# Fitting a minibinder to V-type ATP synthase subunit F

This site on V-type ATP synthase subunit F from Actinomycetes poses a mixed chemical problem. Its strands present valine, leucine and isoleucine side chains beside polar backbone groups that need hydrogen-bond partners once water is displaced. Here, variants of a 91-residue minibinder are each compared with the current lead. All structures and outcomes are computed and would need experimental confirmation.

Target: MSDFVAALGENVLLEGFGLAGASVYVAETEEDVRRSWAQLIGHAGVVILTPRAARAIGPAVGDPHSPLTVVLSS

Starting binder: SNRIAAFAYSVRAAADVIIMLVGDDEELKKKAIEIAEEYIEKFEEKGGTEEAMEKLFKEIGKRMQEEFPGVDIDFELFFKERVKRIKKLYN

Folding the sequences together gives this model.
Amino acid sequence: MSDFVAALGENVLLEGFGLAGASVYVAETEEDVRRSWAQLIGHAGVVILTPRAARAIGPAVGDPHSPLTVVLSS
Amino acid sequence: SNRIAAFAYSVRAAADVIIMLVGDDEELKKKAIEIAEEYIEKFEEKGGTEEAMEKLFKEIGKRMQEEFPGVDIDFELFFKERVKRIKKLYN
């Protein structure tokens, strides 16, 4: 199991997560979310997602190789 | 069993996120670890059944939501989705 924790989504909701130790992937569009998500598959153990990022990824979060995801409570 | 391992992984992952986000609050870190280990032990004691998993994930989601209000994570959603994924993978 990887100890790597990433955070993915719009910057305004992810401020401070870098200082907490997460690798922050700012993505303001659905295309950027999906691009960053593809980079995290196979590398991140847990990905913290903004609600918009979670929606942009959609069913792909269920793929067998996908990282474990937690969604912010906005 | 595989279900017990998947349960433990899920619960420890949630606790690890809490630990990261509570910063320097050592009492909250200790609480997150204690809650995680409590539920893993309960699940093992109940034999790791699918029914026990559903009940305990629902309970721990609510408990983490209540015990860590400053952590802006939807724990109930997290464990609800973990139930679905584990049932799909290990049943």

## The binder's loop and its surroundings

Does Ile73→Gly + Glu81→Gln leave predicted binding better or worse than at the start?

Prediction: Far better, and both changes carry forward. Binder Ile73 rests against target Val70, whereas Gly73 only grazes that stretch. Binder Val17 now reaches target Val46, Ile48 and Val70, perhaps because the smaller loop lets helix 1 settle closer. Gln81 gains faint contacts with target Val61 and Thr69. Neither change can be credited alone.

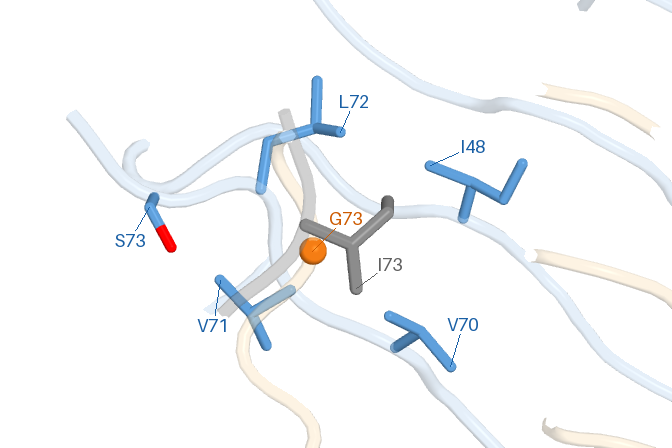
Ile73→Gly beside target Val70 through Ser73, with the old side chain gray, the new residue orange and the target blue. In every panel, a dashed line is a polar contact in that particular model; some don't hold up in repeat predictions, and the text doesn't count them.

Is the target expected to be bound less tightly after Asp72→Ile?

Prediction: Yes, less tightly. Isoleucine keeps the loop's backbone hydrogen bond to target Ser73, adds another to that residue and meets target Leu72. These contacts do not explain the loss.

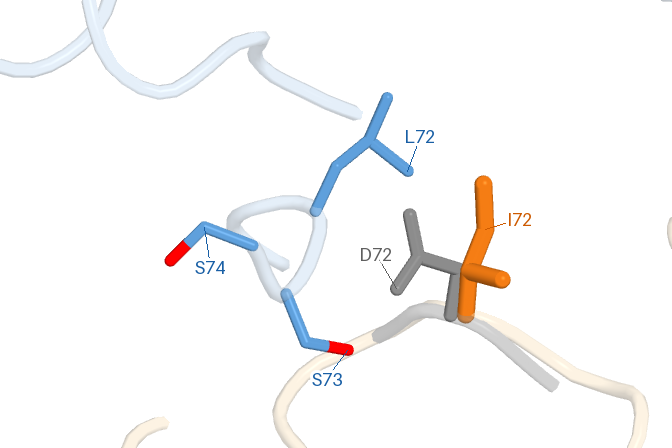
Asp72→Ile beside target Leu72, Ser73 and Ser74.

Is modelled binding gained or reduced with Leu21→Phe?

Prediction: Neither; it is about unchanged, and leucine stays. Both side chains reach from helix 1 to target Phe17, but the ring exchanges target Ile48 for Leu72, apparently an even hydrophobic trade.

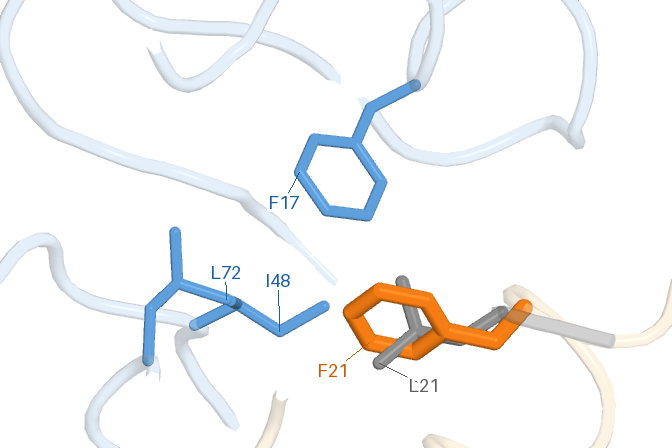
Leu21→Phe beside target Phe17, Ile48 and Leu72.

## Along the binder's helix 4

Does Arg82→Glu make for better or worse predicted binding?

Prediction: Better, and this candidate becomes the current lead. Either side chain lies against target Leu68. Elsewhere, binder Asp72 and Gln81 gain hydrogen bonds to target Ser74 and Thr69, respectively, and Arg85 meets target Leu68, while Leu21 leaves target Ile48. The new negative charge may help position binder Arg85, one helical turn away.

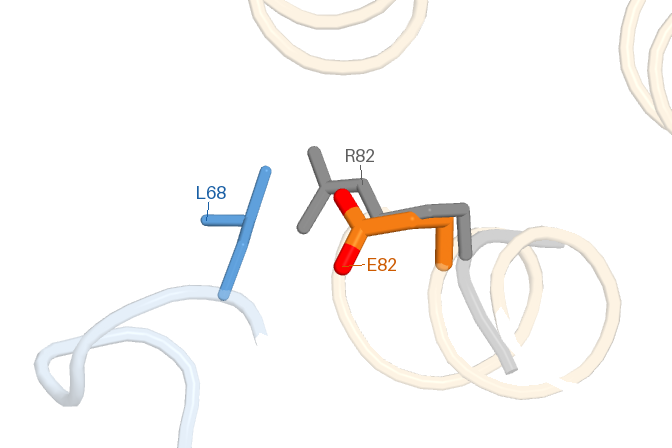
Arg82→Glu beside target Leu68.

Does the modelled grip loosen after Lys88→Arg?

Prediction: No, it is about equally tight, so lysine remains. Arginine keeps the contact with target Pro64 and adds a hydrogen bond to the backbone of target Gly62. That bond may do little more than replace one to water.

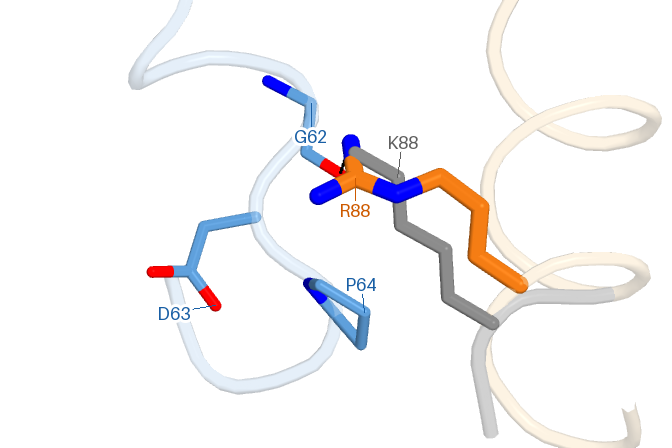
Lys88→Arg beside target Gly62, Asp63 and Pro64.

## Across helix 1, the loop and helix 4

Is computed affinity gained or reduced with Ser10→Leu?

Prediction: Greatly reduced. Ser10, on binder helix 1, only brushes target Leu68, and with leucine no reliable binding arrangement emerges. The position may lack room for a bulky side chain.

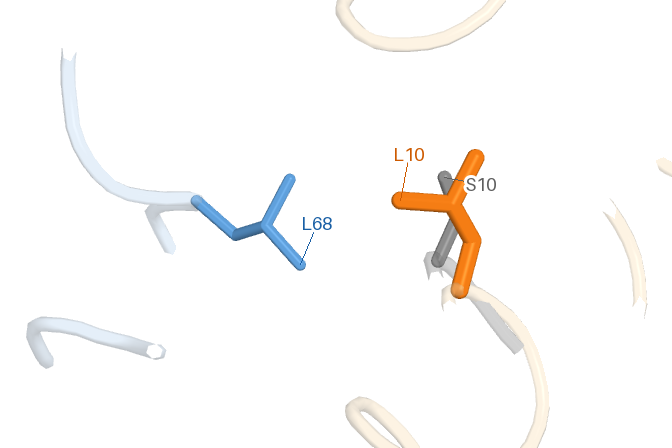
Ser10→Leu beside target Leu68.

Is a binder with Asp72→His expected to bind better or worse than the current lead?

Prediction: Far worse. Asp72 now ties the loop to target Ser73 through its backbone and also hydrogen-bonds to target Ser74. The histidine candidate cannot be placed with confidence, so disruption of this network is only a possibility.

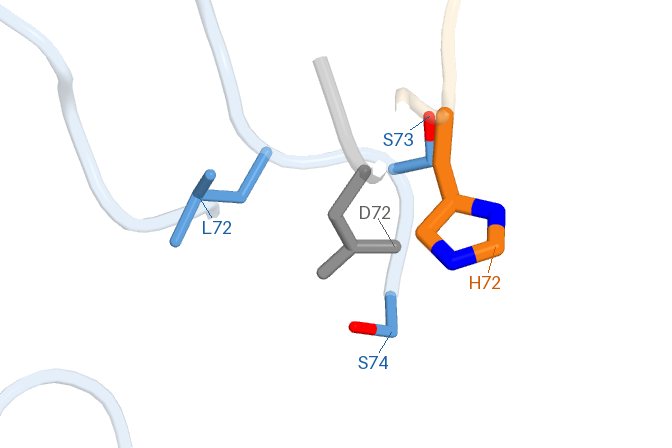
Asp72→His, laid onto the earlier design's pose, beside target Leu72, Ser73 and Ser74.

Is the target predicted to be held less tightly after Tyr9→His + Asp72→Pro?

Prediction: Yes, much less tightly. Binder Tyr9 lies against target Phe4 and Leu68, while the smaller, more polar histidine finds no lasting partner. Pro72 meets target Phe17, Leu19 and Leu72, without the former bonds to target Ser73 and Ser74. Either loss could be responsible.

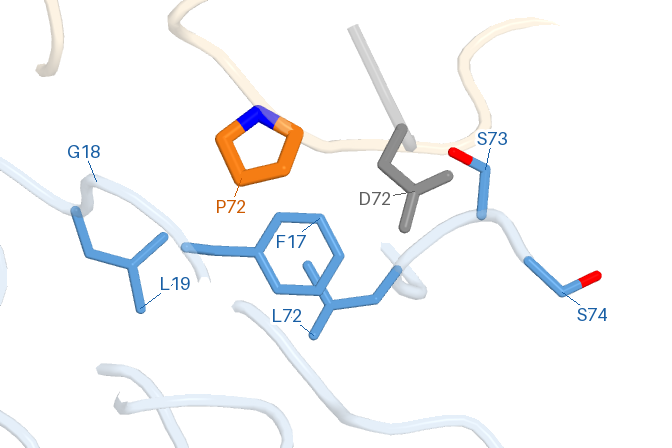
Asp72→Pro with target Phe17, Leu19, Leu72, Ser73 and Ser74.

Does predicted affinity rise or fall with Val17→Asp + Met20→Tyr?

Prediction: It falls sharply. Binder Val17 covers target Val46, Ile48 and Val70, and Met20 fits against target Val5, Ala20, Gly21 and Ala22. The changed binder has no dependable placement. Burying a charge among hydrocarbons is costly, and a rigid ring may not fit where flexible methionine does, but the effects cannot be separated.

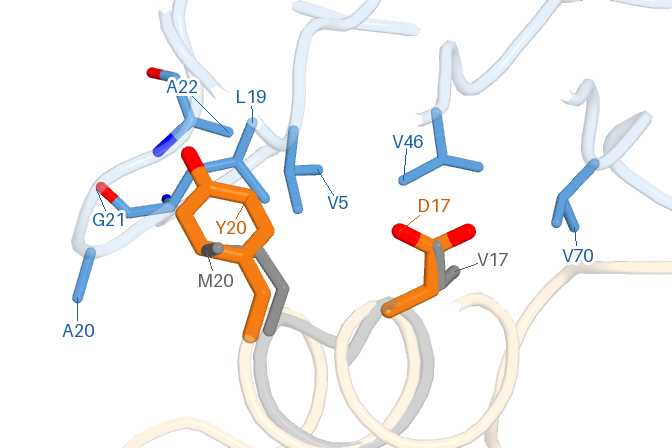
Val17→Asp + Met20→Tyr, laid onto the earlier design's pose, near target Val5, Ala20, Val46 and Val70.

Does Asp16→Met + Asp72→Asn leave modelled binding better or worse?

Prediction: Far worse. Binder Asp16 skims target Phe4, while Asp72 bonds to target Ser73 and Ser74. With both negative charges removed, the complex is too uncertain to show which change does the harm.

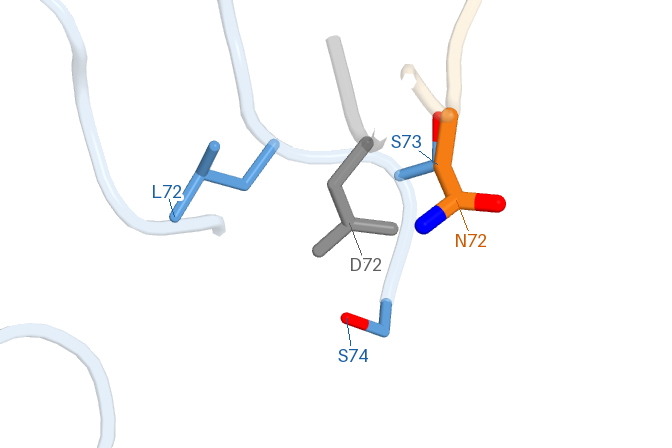
Asp72→Asn, laid onto the earlier design's pose, beside target Leu72, Ser73 and Ser74.

Is a looser hold expected after Val17→Phe + Glu82→Trp?

Prediction: Yes, much looser. Binder Val17 already sits against target Val46, Ile48 and Val70, and Glu82 against target Leu68. Large rings could crowd either spot, though there is no trustworthy structure to confirm this.

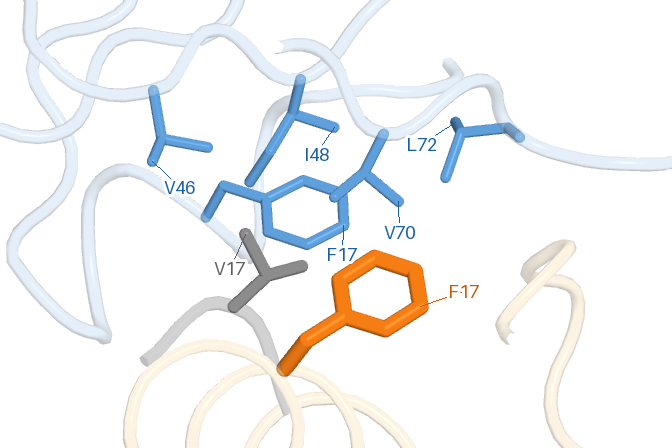
Val17→Phe near target Phe17, Val46, Ile48 and Val70.

Is predicted binding gained or reduced with Tyr9→Ala?

Prediction: Greatly reduced. Alanine loses target Phe4 and scarcely reaches target Leu68. Binder helix 4 suffers too: Gln81 and Arg85 lose hydrogen bonds to target Thr69 and Pro64, respectively, and Glu82 leaves target Leu68. The tyrosine ring appears both to cover hydrophobic surface and to steady the wider interface.

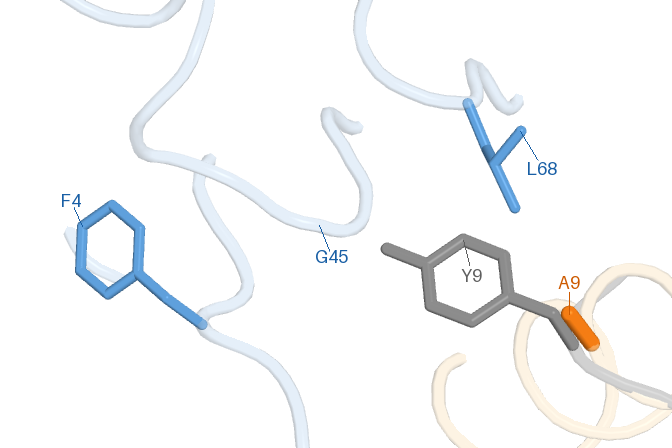
Tyr9→Ala beside target Phe4, Gly45 and Leu68.

Is computed binding better or worse with Asp16→Ile?

Prediction: Far worse. Isoleucine presses against target Phe4, which aspartate only skims, but binder Arg85 loses its hydrogen bond to the backbone of target Pro64. These small shifts do not readily explain so large a drop.

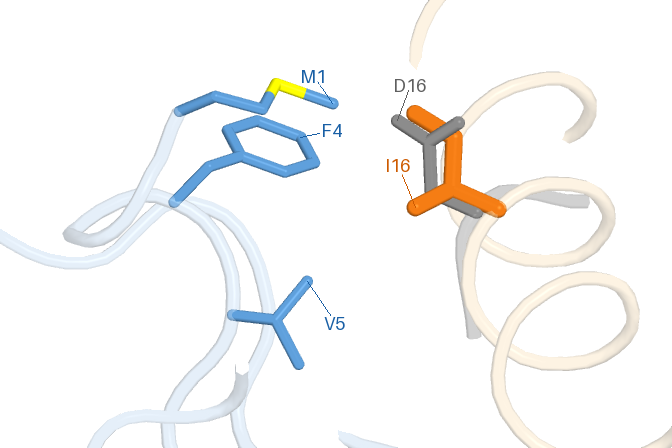
Asp16→Ile beside target Met1, Phe4 and Val5.

Is the target expected to be bound less tightly after Asp72→Leu?

Prediction: Yes, far less tightly. The binder sits differently, with its new leucine against target Phe17 and Ala20 and without the bonds to target Ser73 and Ser74. The hydrophobic side chain may draw the loop from its polar partners.

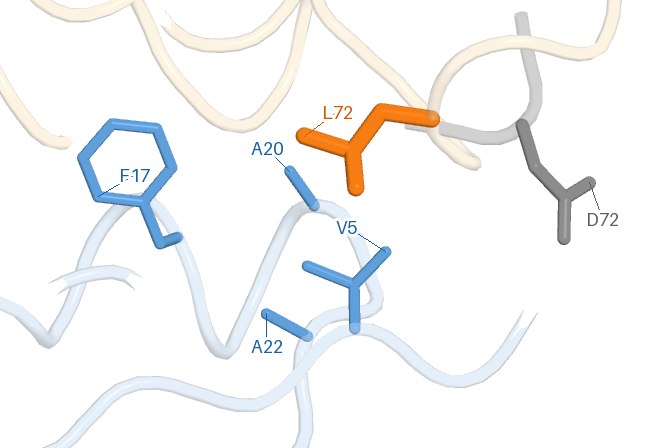
Asp72→Leu, with the old binder laid onto the new pose, near target Val5, Phe17, Ala20 and Ala22.

Does modelled affinity rise or fall with Ala13→Val + Asp72→Pro?

Prediction: It rises, and both changes enter the current lead. Binder Val13 nestles against target Val46 and Leu68, which alanine hardly reaches. Pro72 gives up the bond to target Ser74 but keeps the backbone bonds to target Ser73 and adds contact with target Leu72. Binder Arg85 loses its bond to target Pro64. Valine may fill a gap and proline may stiffen the loop, but neither is tested alone.

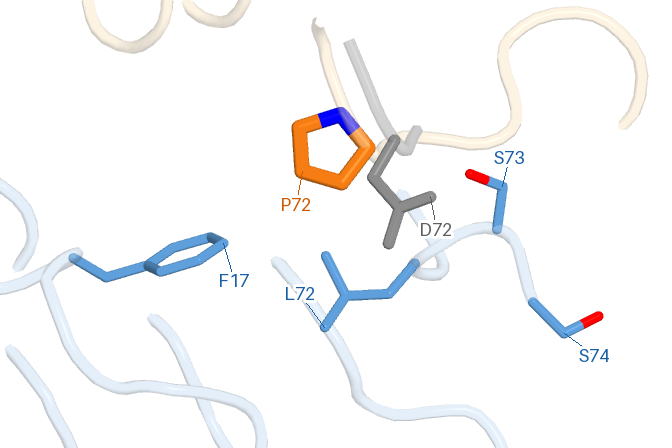
Asp72→Pro beside target Phe17, Leu72, Ser73 and Ser74.

Does the predicted grip weaken after Val13→Ser + Met20→Ala?

Prediction: Yes, greatly. Binder Ser13 keeps target Leu68 but loses target Val46, and Ala20 retains only a glancing contact with target Val5. Binder Leu21 shifts from target Phe17 to Val5 and Ile48, and Tyr9 leaves target Leu68. Binder Pro72 loses its backbone pairing with target Ser73, which gains a bond from binder Gln65. Shrinking both hydrophobic side chains together seems to unseat helix 1.

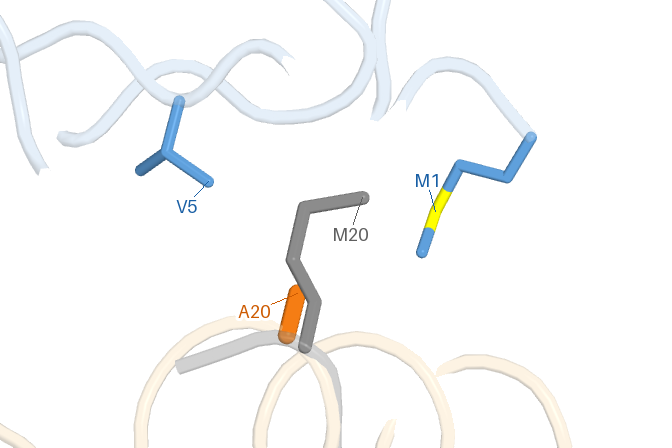
Met20→Ala, with the old binder laid onto the new pose, beside target Met1 and Val5.

## The whole interface

The best design carries Ala13→Val + Asp72→Pro + Ile73→Gly + Glu81→Gln + Arg82→Glu. It is predicted to bind far better than the start, with a confidently modelled interface.

Final binder: SNRIAAFAYSVRVAADVIIMLVGDDEELKKKAIEIAEEYIEKFEEKGGTEEAMEKLFKEIGKRMQEEFPGVPGDFELFFKQEVKRIKKLYN

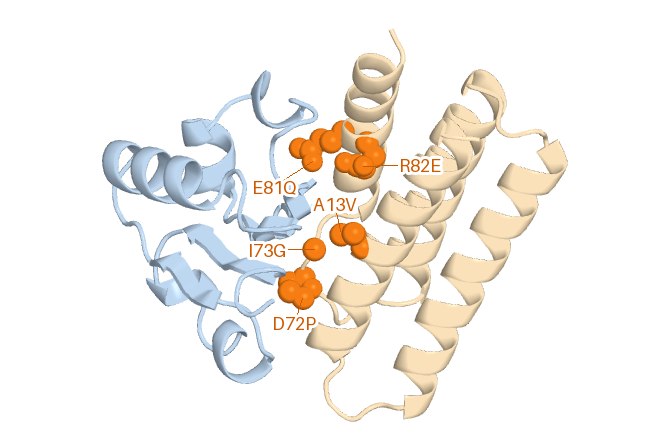
The final complex, with the target pale blue, the binder pale orange and side chains that differ from the start as orange spheres.

On binder helix 1, the predictions favor a hydrophobic face with closely matched side-chain sizes. Aromatic Tyr9 covers target Leu68, and compact Val13 and Val17 share target Val46. Flexible Met20 lies over target Val5 and Ala20 through Ala22, while either leucine or phenylalanine at binder position 21 suits target Phe17.

In the loop, they favor backbone pairing from binder Pro72 and Asp74 to target Ser73 and Val71, with glycine between them, although proline appears in an improved candidate only alongside Val13. On binder helix 4, Phe75, Leu77 and Phe78 cover the target strand from Leu68 to Val71, and Gln81 hydrogen-bonds to target Thr69. Glutamate is preferred to arginine at binder position 82, and Arg85, Lys88 and Leu89 gather around target Pro64.

The predictions argue against trimming binder Tyr9 to alanine, and against leucine at position 10, isoleucine at 16, or isoleucine, leucine or histidine at 72. Paired changes also suggest avoiding charge or bulk at 17, serine at 13, and alanine or tyrosine at 20. Overall, they favor hydrophobic contact that fits the available space while leaving the loop's backbone hydrogen bonds in place.